The target was the bacterial heme-degrading monooxygenase HmoA.

Target sequence: MLTRDTILETAIFDILPGRGGDFEAAIAQALPLLAATEGYLTHRVRRCVEDPNRYLLLVEWRSVADHMEGFRNSPRFPQWRSLIGPFFAVPPQVQHHSFVA

Starting minibinder sequence: MTYEELLEILKEVFKEAGVPDDVKSQNLIYLLVMIIRAIGNPEKLTAERILEELDKSDEYDDRELFKEDKELLRRIIDKAIERIKQ

Computed backbone of the complex, before any changes:
Amino acid sequence: MLTRDTILETAIFDILPGRGGDFEAAIAQALPLLAATEGYLTHRVRRCVEDPNRYLLLVEWRSVADHMEGFRNSPRFPQWRSLIGPFFAVPPQVQHHSFVA
Amino acid sequence: MTYEELLEILKEVFKEAGVPDDVKSQNLIYLLVMIIRAIGNPEKLTAERILEELDKSDEYDDRELFKEDKELLRRIIDKAIERIKQ
Repeated sequence: MLTRDTILETAIFDILPGRGGDFEAAIAQALPLLAATEGYLTHRVRRCVEDPNRYLLLVEWRSVADHMEGFRNSPRFPQWRSLIGPFFAVPPQVQHHSFVA
Repeated sequence: MTYEELLEILKEVFKEAGVPDDVKSQNLIYLLVMIIRAIGNPEKLTAERILEELDKSDEYDDRELFKEDKELLRRIIDKAIERIKQ
């Protein structure tokens, strides 16, 4: 199976100052909801070095529809939002990327 | 205003407007709460500004609730702003 057929989601989370530790615990609790979705392949969470209140979530999906229809439109998404949403300073920036190299 | 206080206002306004309490309405409520909190200053809250921020959101599916009645969404937002400013 060639990975060039998959989609990479990037999600940028800007977290309320001082809430990073609580956010890290919350997203660890929330990630199984994401991973239970059909079409989910893998994820990574990283914290921005230049701005410690900024986090990057990378999720590889079989397709955009698996993320948008399969996860976002499922009962798991309100649970996900309920766990991590209180920590957001602004709405997350979410984009999907196809393979180039 | 706290995330929880805004959430209560939006839930009440959606309920009063007759919007079903389902996954899509819950998702839109949370998104609206985040947008309103990001704007911050109540004097800068307008339905137009909030709708512009909704249009920028990658959470497009939340707006499908009002596909055939976009004026209802505007009325809901106006009512929410009204309550926030009280």

All structures were computed, and whether a mutation strengthened, weakened or maintained binding was likewise predicted rather than measured.

## Trial 1: Arg37→Lys

With Arg37→Lys in helix 2, the binder was predicted to bind more weakly than the starting design, the initial running best. Arg37 had hydrogen-bonded to the backbone of target Pro86, whereas the variant could not be placed reliably. Lysine keeps the positive charge, so the reach or geometry of arginine's guanidinium group probably mattered.

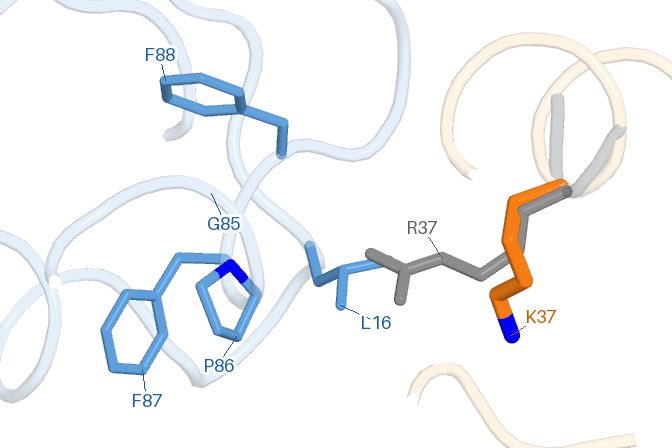
Arg37→Lys overlaid on the earlier pose near target Gly85, Pro86 and Phe87, with the old side chain gray, the new one orange and target residues blue. In every panel, a dashed line is a polar contact in that particular model; the text goes by what most predictions agree on, which may be fewer bonds.

## Trial 2: Val23→Ile

Val23→Ile, also in helix 2, left predicted binding about the same. Valine had packed against target Ser74 and Pro78; isoleucine kept Ser74 but exchanged Pro78 for Pro75. The extra carbon apparently shifted the packing without improving it, and Val23 was retained.

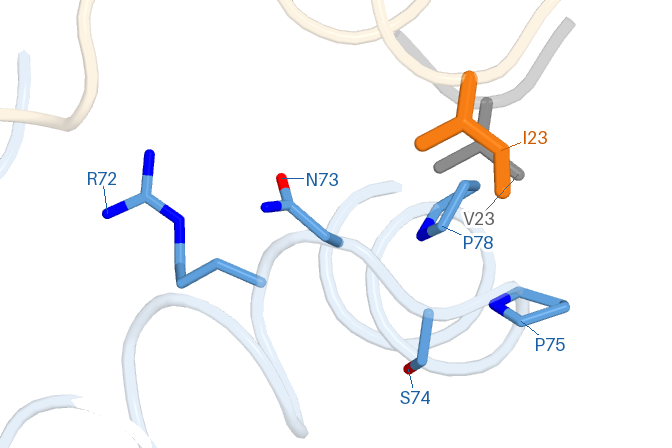
Val23→Ile beside target Ser74, Pro75 and Pro78.

## Trial 3: Leu31→Ala

The Leu31→Ala variant was predicted to bind more weakly than the running best. Leucine had extended from helix 2 to the ring of Pro91 in a target loop. No dependable binding arrangement emerged with alanine, whose methyl group may be too short to preserve that hydrophobic contact.

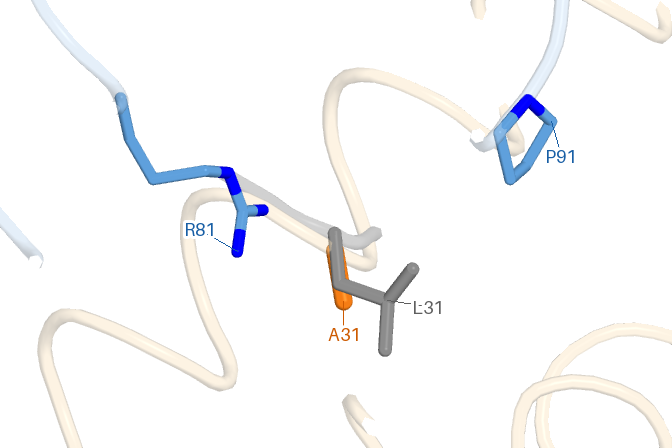
Leu31→Ala with target Arg81 and Pro91.

## Trial 4: Tyr3→Asn

Weaker binding was predicted for Tyr3→Asn in helix 1. The tyrosine had rested on Gly85 and Pro86 of a target helix, and the variant's position on the target was uncertain. A glycine-proline surface can accommodate a flat aromatic ring, and the small, polar asparagine presumably covered it less well.

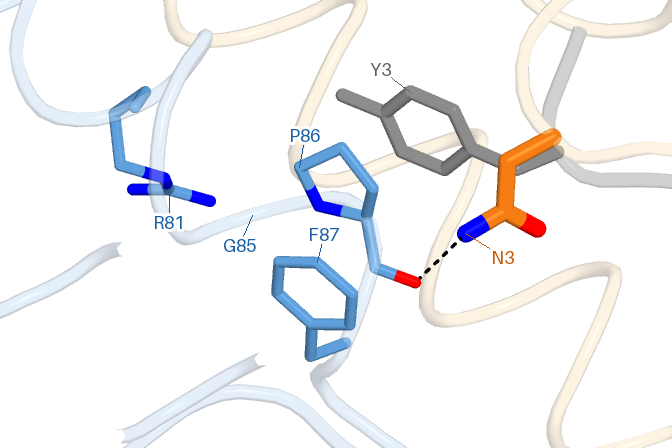
Tyr3→Asn near target Gly85 and Pro86.

## Trial 5: Leu31→Phe

Leu31→Phe gave a binder predicted to bind more weakly. No trustworthy complex was obtained to show what replaced leucine's contact with target Pro91. Since both a smaller and a larger hydrophobic residue fared worse, the site appeared to depend on size and shape as well as nonpolar character.

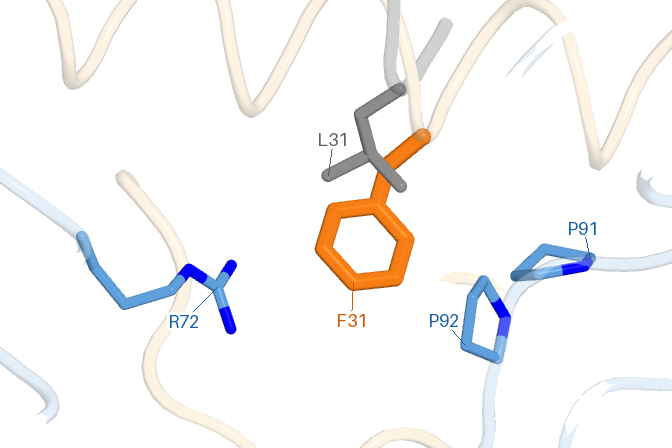
Leu31→Phe with target Arg72, Pro91 and Pro92.

## Trial 6: Val23→Leu

The binder carrying Val23→Leu was predicted to bind more weakly. Valine had sat against target Ser74 and Pro78, but the leucine variant had no well-defined placement. Leucine is the same size as the tolerated isoleucine, which suggests that branching at the beta carbon, shared by valine and isoleucine, suited this spot.

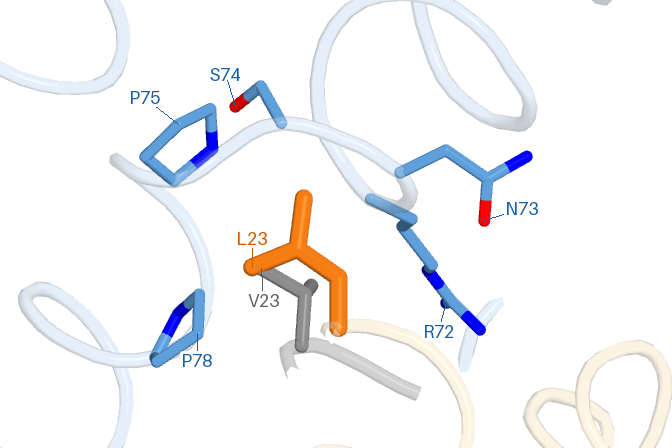
Val23→Leu beside target Ser74, Pro75 and Pro78.

## Trial 7: Arg37→Asn

Arg37→Asn weakened predicted binding. Arginine's hydrogen bond to the backbone of target Pro86 had no identifiable replacement, as the modelled complex was unreliable. Asparagine, like lysine, can donate hydrogen bonds, so both results pointed toward a preference for arginine's long side chain and planar tip.

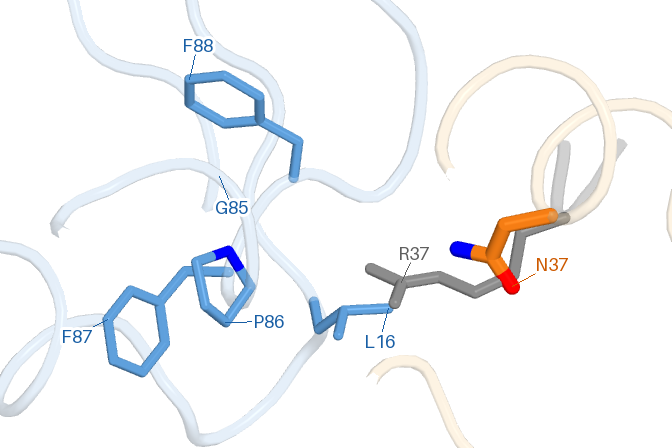
Arg37→Asn near target Gly85, Pro86 and Phe87.

## Trial 8: Leu31→Ser

After Leu31→Ser, the design was predicted to bind more weakly, and how it met the target remained unresolved. Serine is short and polar, a likely poor substitute for leucine against target Pro91. Together with alanine and phenylalanine, it suggested that a medium-sized aliphatic side chain fitted here.

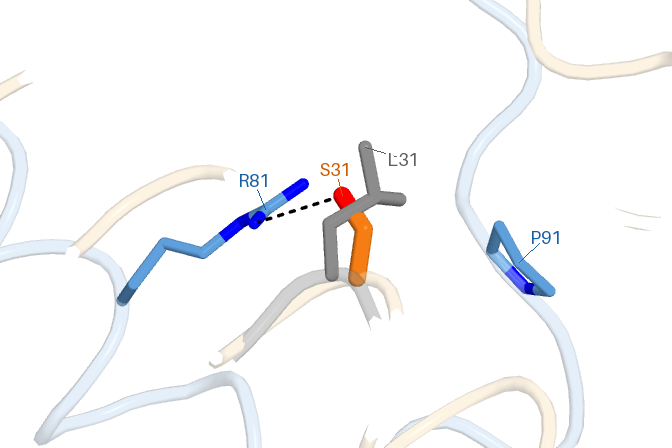
Leu31→Ser with target Arg81 and Pro91.

## Trial 9: Tyr30→Glu

Predicted binding was essentially unchanged by Tyr30→Glu in helix 2. Both residues packed against Arg81 in a target helix, and glutamate formed no salt bridge despite its complementary charge. The aromatic ring thus seemed dispensable, but with no gain the starting design remained the running best.

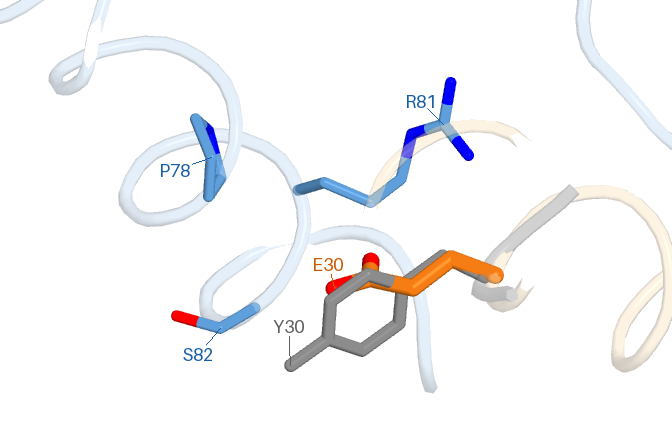
Tyr30→Glu with target Pro78, Arg81 and Ser82.

## Trial 10: Asp58→Gly

Asp58→Gly, in a binder loop, was predicted to make the design bind more weakly. Aspartate had packed against Val94 in a target strand and hydrogen-bonded to its backbone. The glycine variant could not be positioned with confidence; loss of the side chain, a more flexible loop, or both may have contributed.

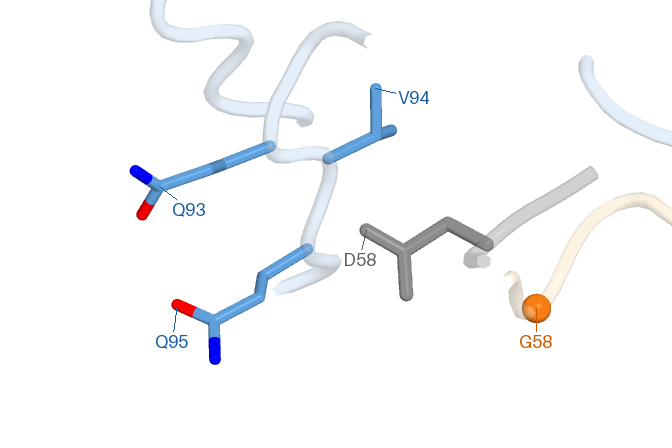
Asp58→Gly beside target Gln93, Val94 and Gln95.

## Trial 11: Tyr30→Leu

With Tyr30→Leu, the binder was predicted to bind far more tightly. Leucine kept the packing on target Arg81 and added Pro78, while binder Asp58 gained a salt bridge with target Arg72. A branched aliphatic group probably fitted the proline ring and arginine's hydrocarbon stem better than tyrosine or glutamate had. This variant became the running best, and Leu30 was carried forward.

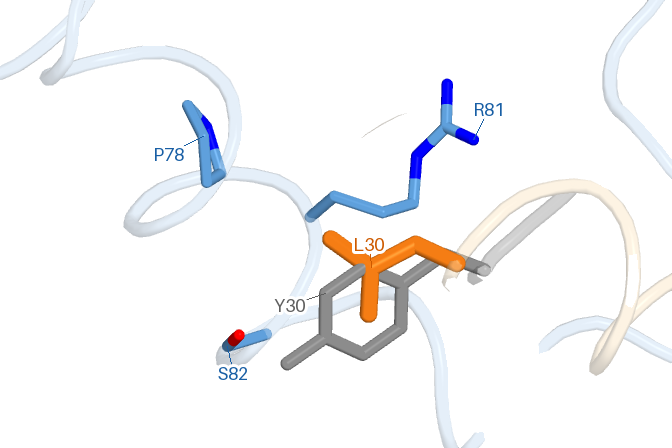
Tyr30→Leu with target Pro78, Arg81 and Ser82.

## Trial 12: Ile35→Ala

Ile35→Ala in helix 2 was predicted to bind far more weakly than the new running best. Isoleucine had only grazed target Pro91, and the variant yielded no credible complex. So slight a contact did not explain the large loss; Ile35 may instead have supported the binder's own fold.

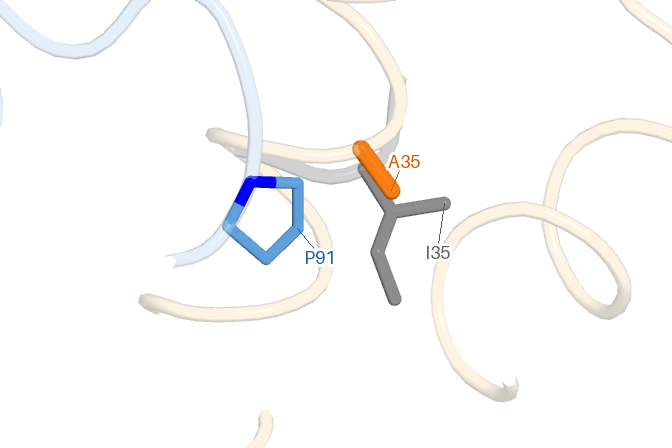
Ile35→Ala near target Pro91.

## Trial 13: Glu59→Ile

The loop mutation Glu59→Ile lowered predicted affinity. Glutamate had packed against target Arg72 and formed a salt bridge with Arg81, whereas isoleucine lay against Val94. Binder Asn27, Ser57 and Tyr60 gained packing on target Arg72, Pro91 and Met68, respectively, but binder Asp58 lost its salt bridge with Arg72. The added packing apparently could not compensate for the missing charge pairing.

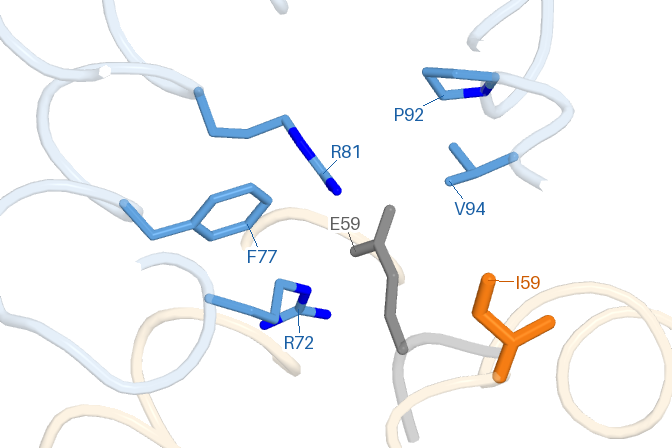
Glu59→Ile with target Arg72, Arg81 and Val94.

## Trial 14: Ala38→Gly

For Ala38→Gly in helix 2, the prediction was weaker binding. Alanine had packed against target Val90, while glycine merely brushed Ala89, and the salt bridge between binder Asp58 and target Arg72 disappeared. Removing the methyl group probably cost a useful hydrophobic contact, and glycine may also have destabilized the helix.

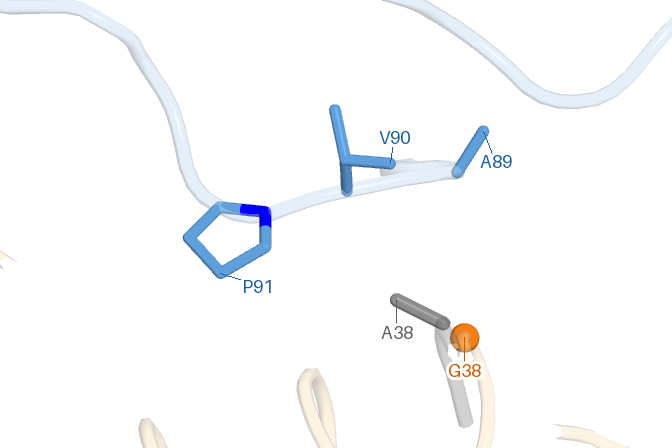
Ala38→Gly beside target Ala89, Val90 and Pro91.

## Trial 15: Glu59→Gln

The Glu59→Gln variant was predicted to bind more weakly. Glutamine made no persistent contact with the target, giving up both the packing on Arg72 and the salt bridge with Arg81. Because it closely matches glutamate in shape but is neutral, this result and the isoleucine one implicated the negative charge.

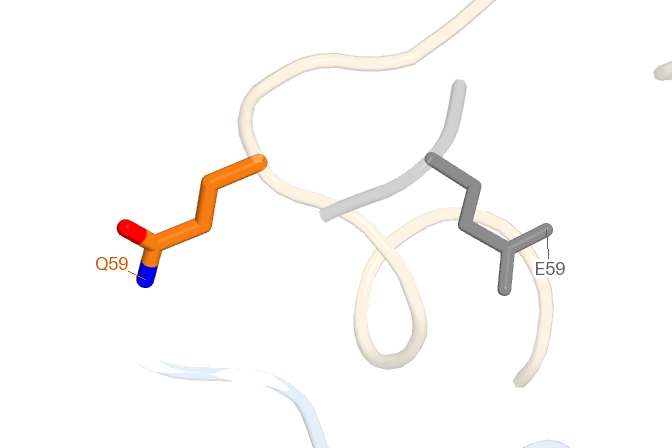
Glu59→Gln with the old binder overlaid on the new pose, where no target residue is near enough to draw.

## Trial 16: Asn27→Gln

Asn27→Gln in helix 2 caused a large drop in predicted affinity. Asparagine had hydrogen-bonded to the backbone of target Arg72 and packed against Phe77; glutamine kept only the Phe77 contact. The additional methylene probably carried the amide out of position for the hydrogen bond.

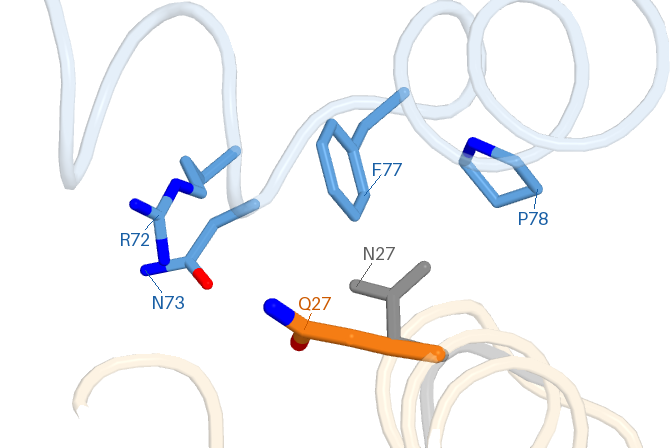
Asn27→Gln with target Arg72, Asn73 and Phe77.

## Trial 17: Asn27→Tyr

Far weaker binding was predicted for Asn27→Tyr, and no convincing bound arrangement was found. A bulky ring would be unlikely to reproduce asparagine's hydrogen bond to the target Arg72 backbone while fitting beside Phe77. Both substitutions at this position suggested a need for a short, precisely placed amide.

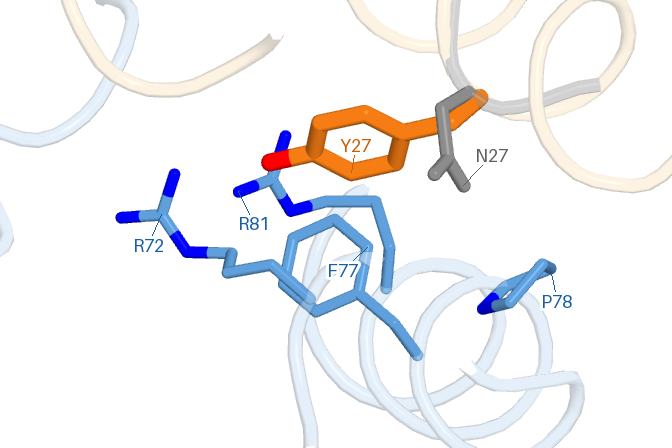
Asn27→Tyr overlaid on the earlier pose near target Arg72, Phe77 and Pro78.

## Trial 18: Met34→Thr

Met34→Thr in helix 2 produced a design predicted to bind far more tightly than the running best. Methionine had packed against target Arg81, Phe88, Pro91 and Pro92. Threonine kept Phe88 and Pro91, added Val90 and hydrogen-bonded to Arg81, so its methyl and hydroxyl groups plausibly suited this partly nonpolar, partly charged site.

The binder's loop contacts also changed. Asp58 lost its salt bridge with target Arg72 but packed on Val94, while Glu59 exchanged packing on Arg72 for a hydrogen bond from its own backbone to that residue and gained contact with Pro92. The variant became the running best.

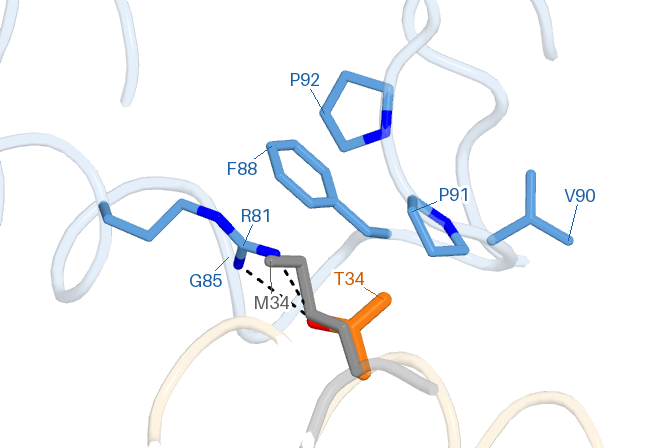
Met34→Thr with target Arg81, Phe88, Val90, Pro91 and Pro92.

## Final design and target preferences

The best design overall carried Tyr30→Leu + Met34→Thr. It was predicted to bind far more tightly than the starting design, with a confidently modelled interface.

Final sequence: MTYEELLEILKEVFKEAGVPDDVKSQNLILLLVTIIRAIGNPEKLTAERILEELDKSDEYDDRELFKEDKELLRRIIDKAIERIKQ

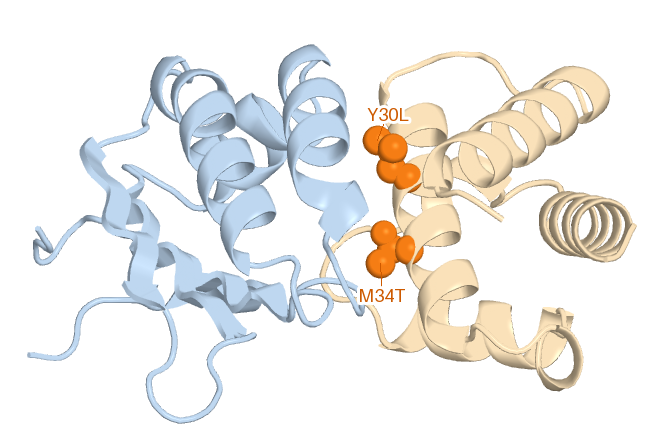
The whole final complex, with the target pale blue, the binder pale orange and the side chains that differ from the start as orange spheres.

The predictions favored an interface built on binder helix 2, with close-fitting side chains around target Arg81 and the nearby prolines. Both improvements bordered Arg81: aliphatic Leu30 also reached target Pro78, and compact Thr34 combined a hydrogen bond with packing on target Phe88, Val90 and Pro91. Further packing favored a beta-branched residue at binder position 23, leucine at 31, alanine at 38 and tyrosine at 3, the last against target Gly85 and Pro86.

The favored polar residues were Asn27 and Arg37 for the target backbone at Arg72 and Pro86, and negatively charged Glu59 for target Arg81. Binder Asp58 was worth keeping near target Val94, although its salt bridge with Arg72 was absent from the best design.

The predictions argued against enlarging Asn27, shortening Arg37, neutralizing Glu59, making Leu31 smaller or aromatic, placing leucine at 23 or asparagine at 3, introducing glycine at 38 or 58, and trimming Ile35 despite its marginal target contact.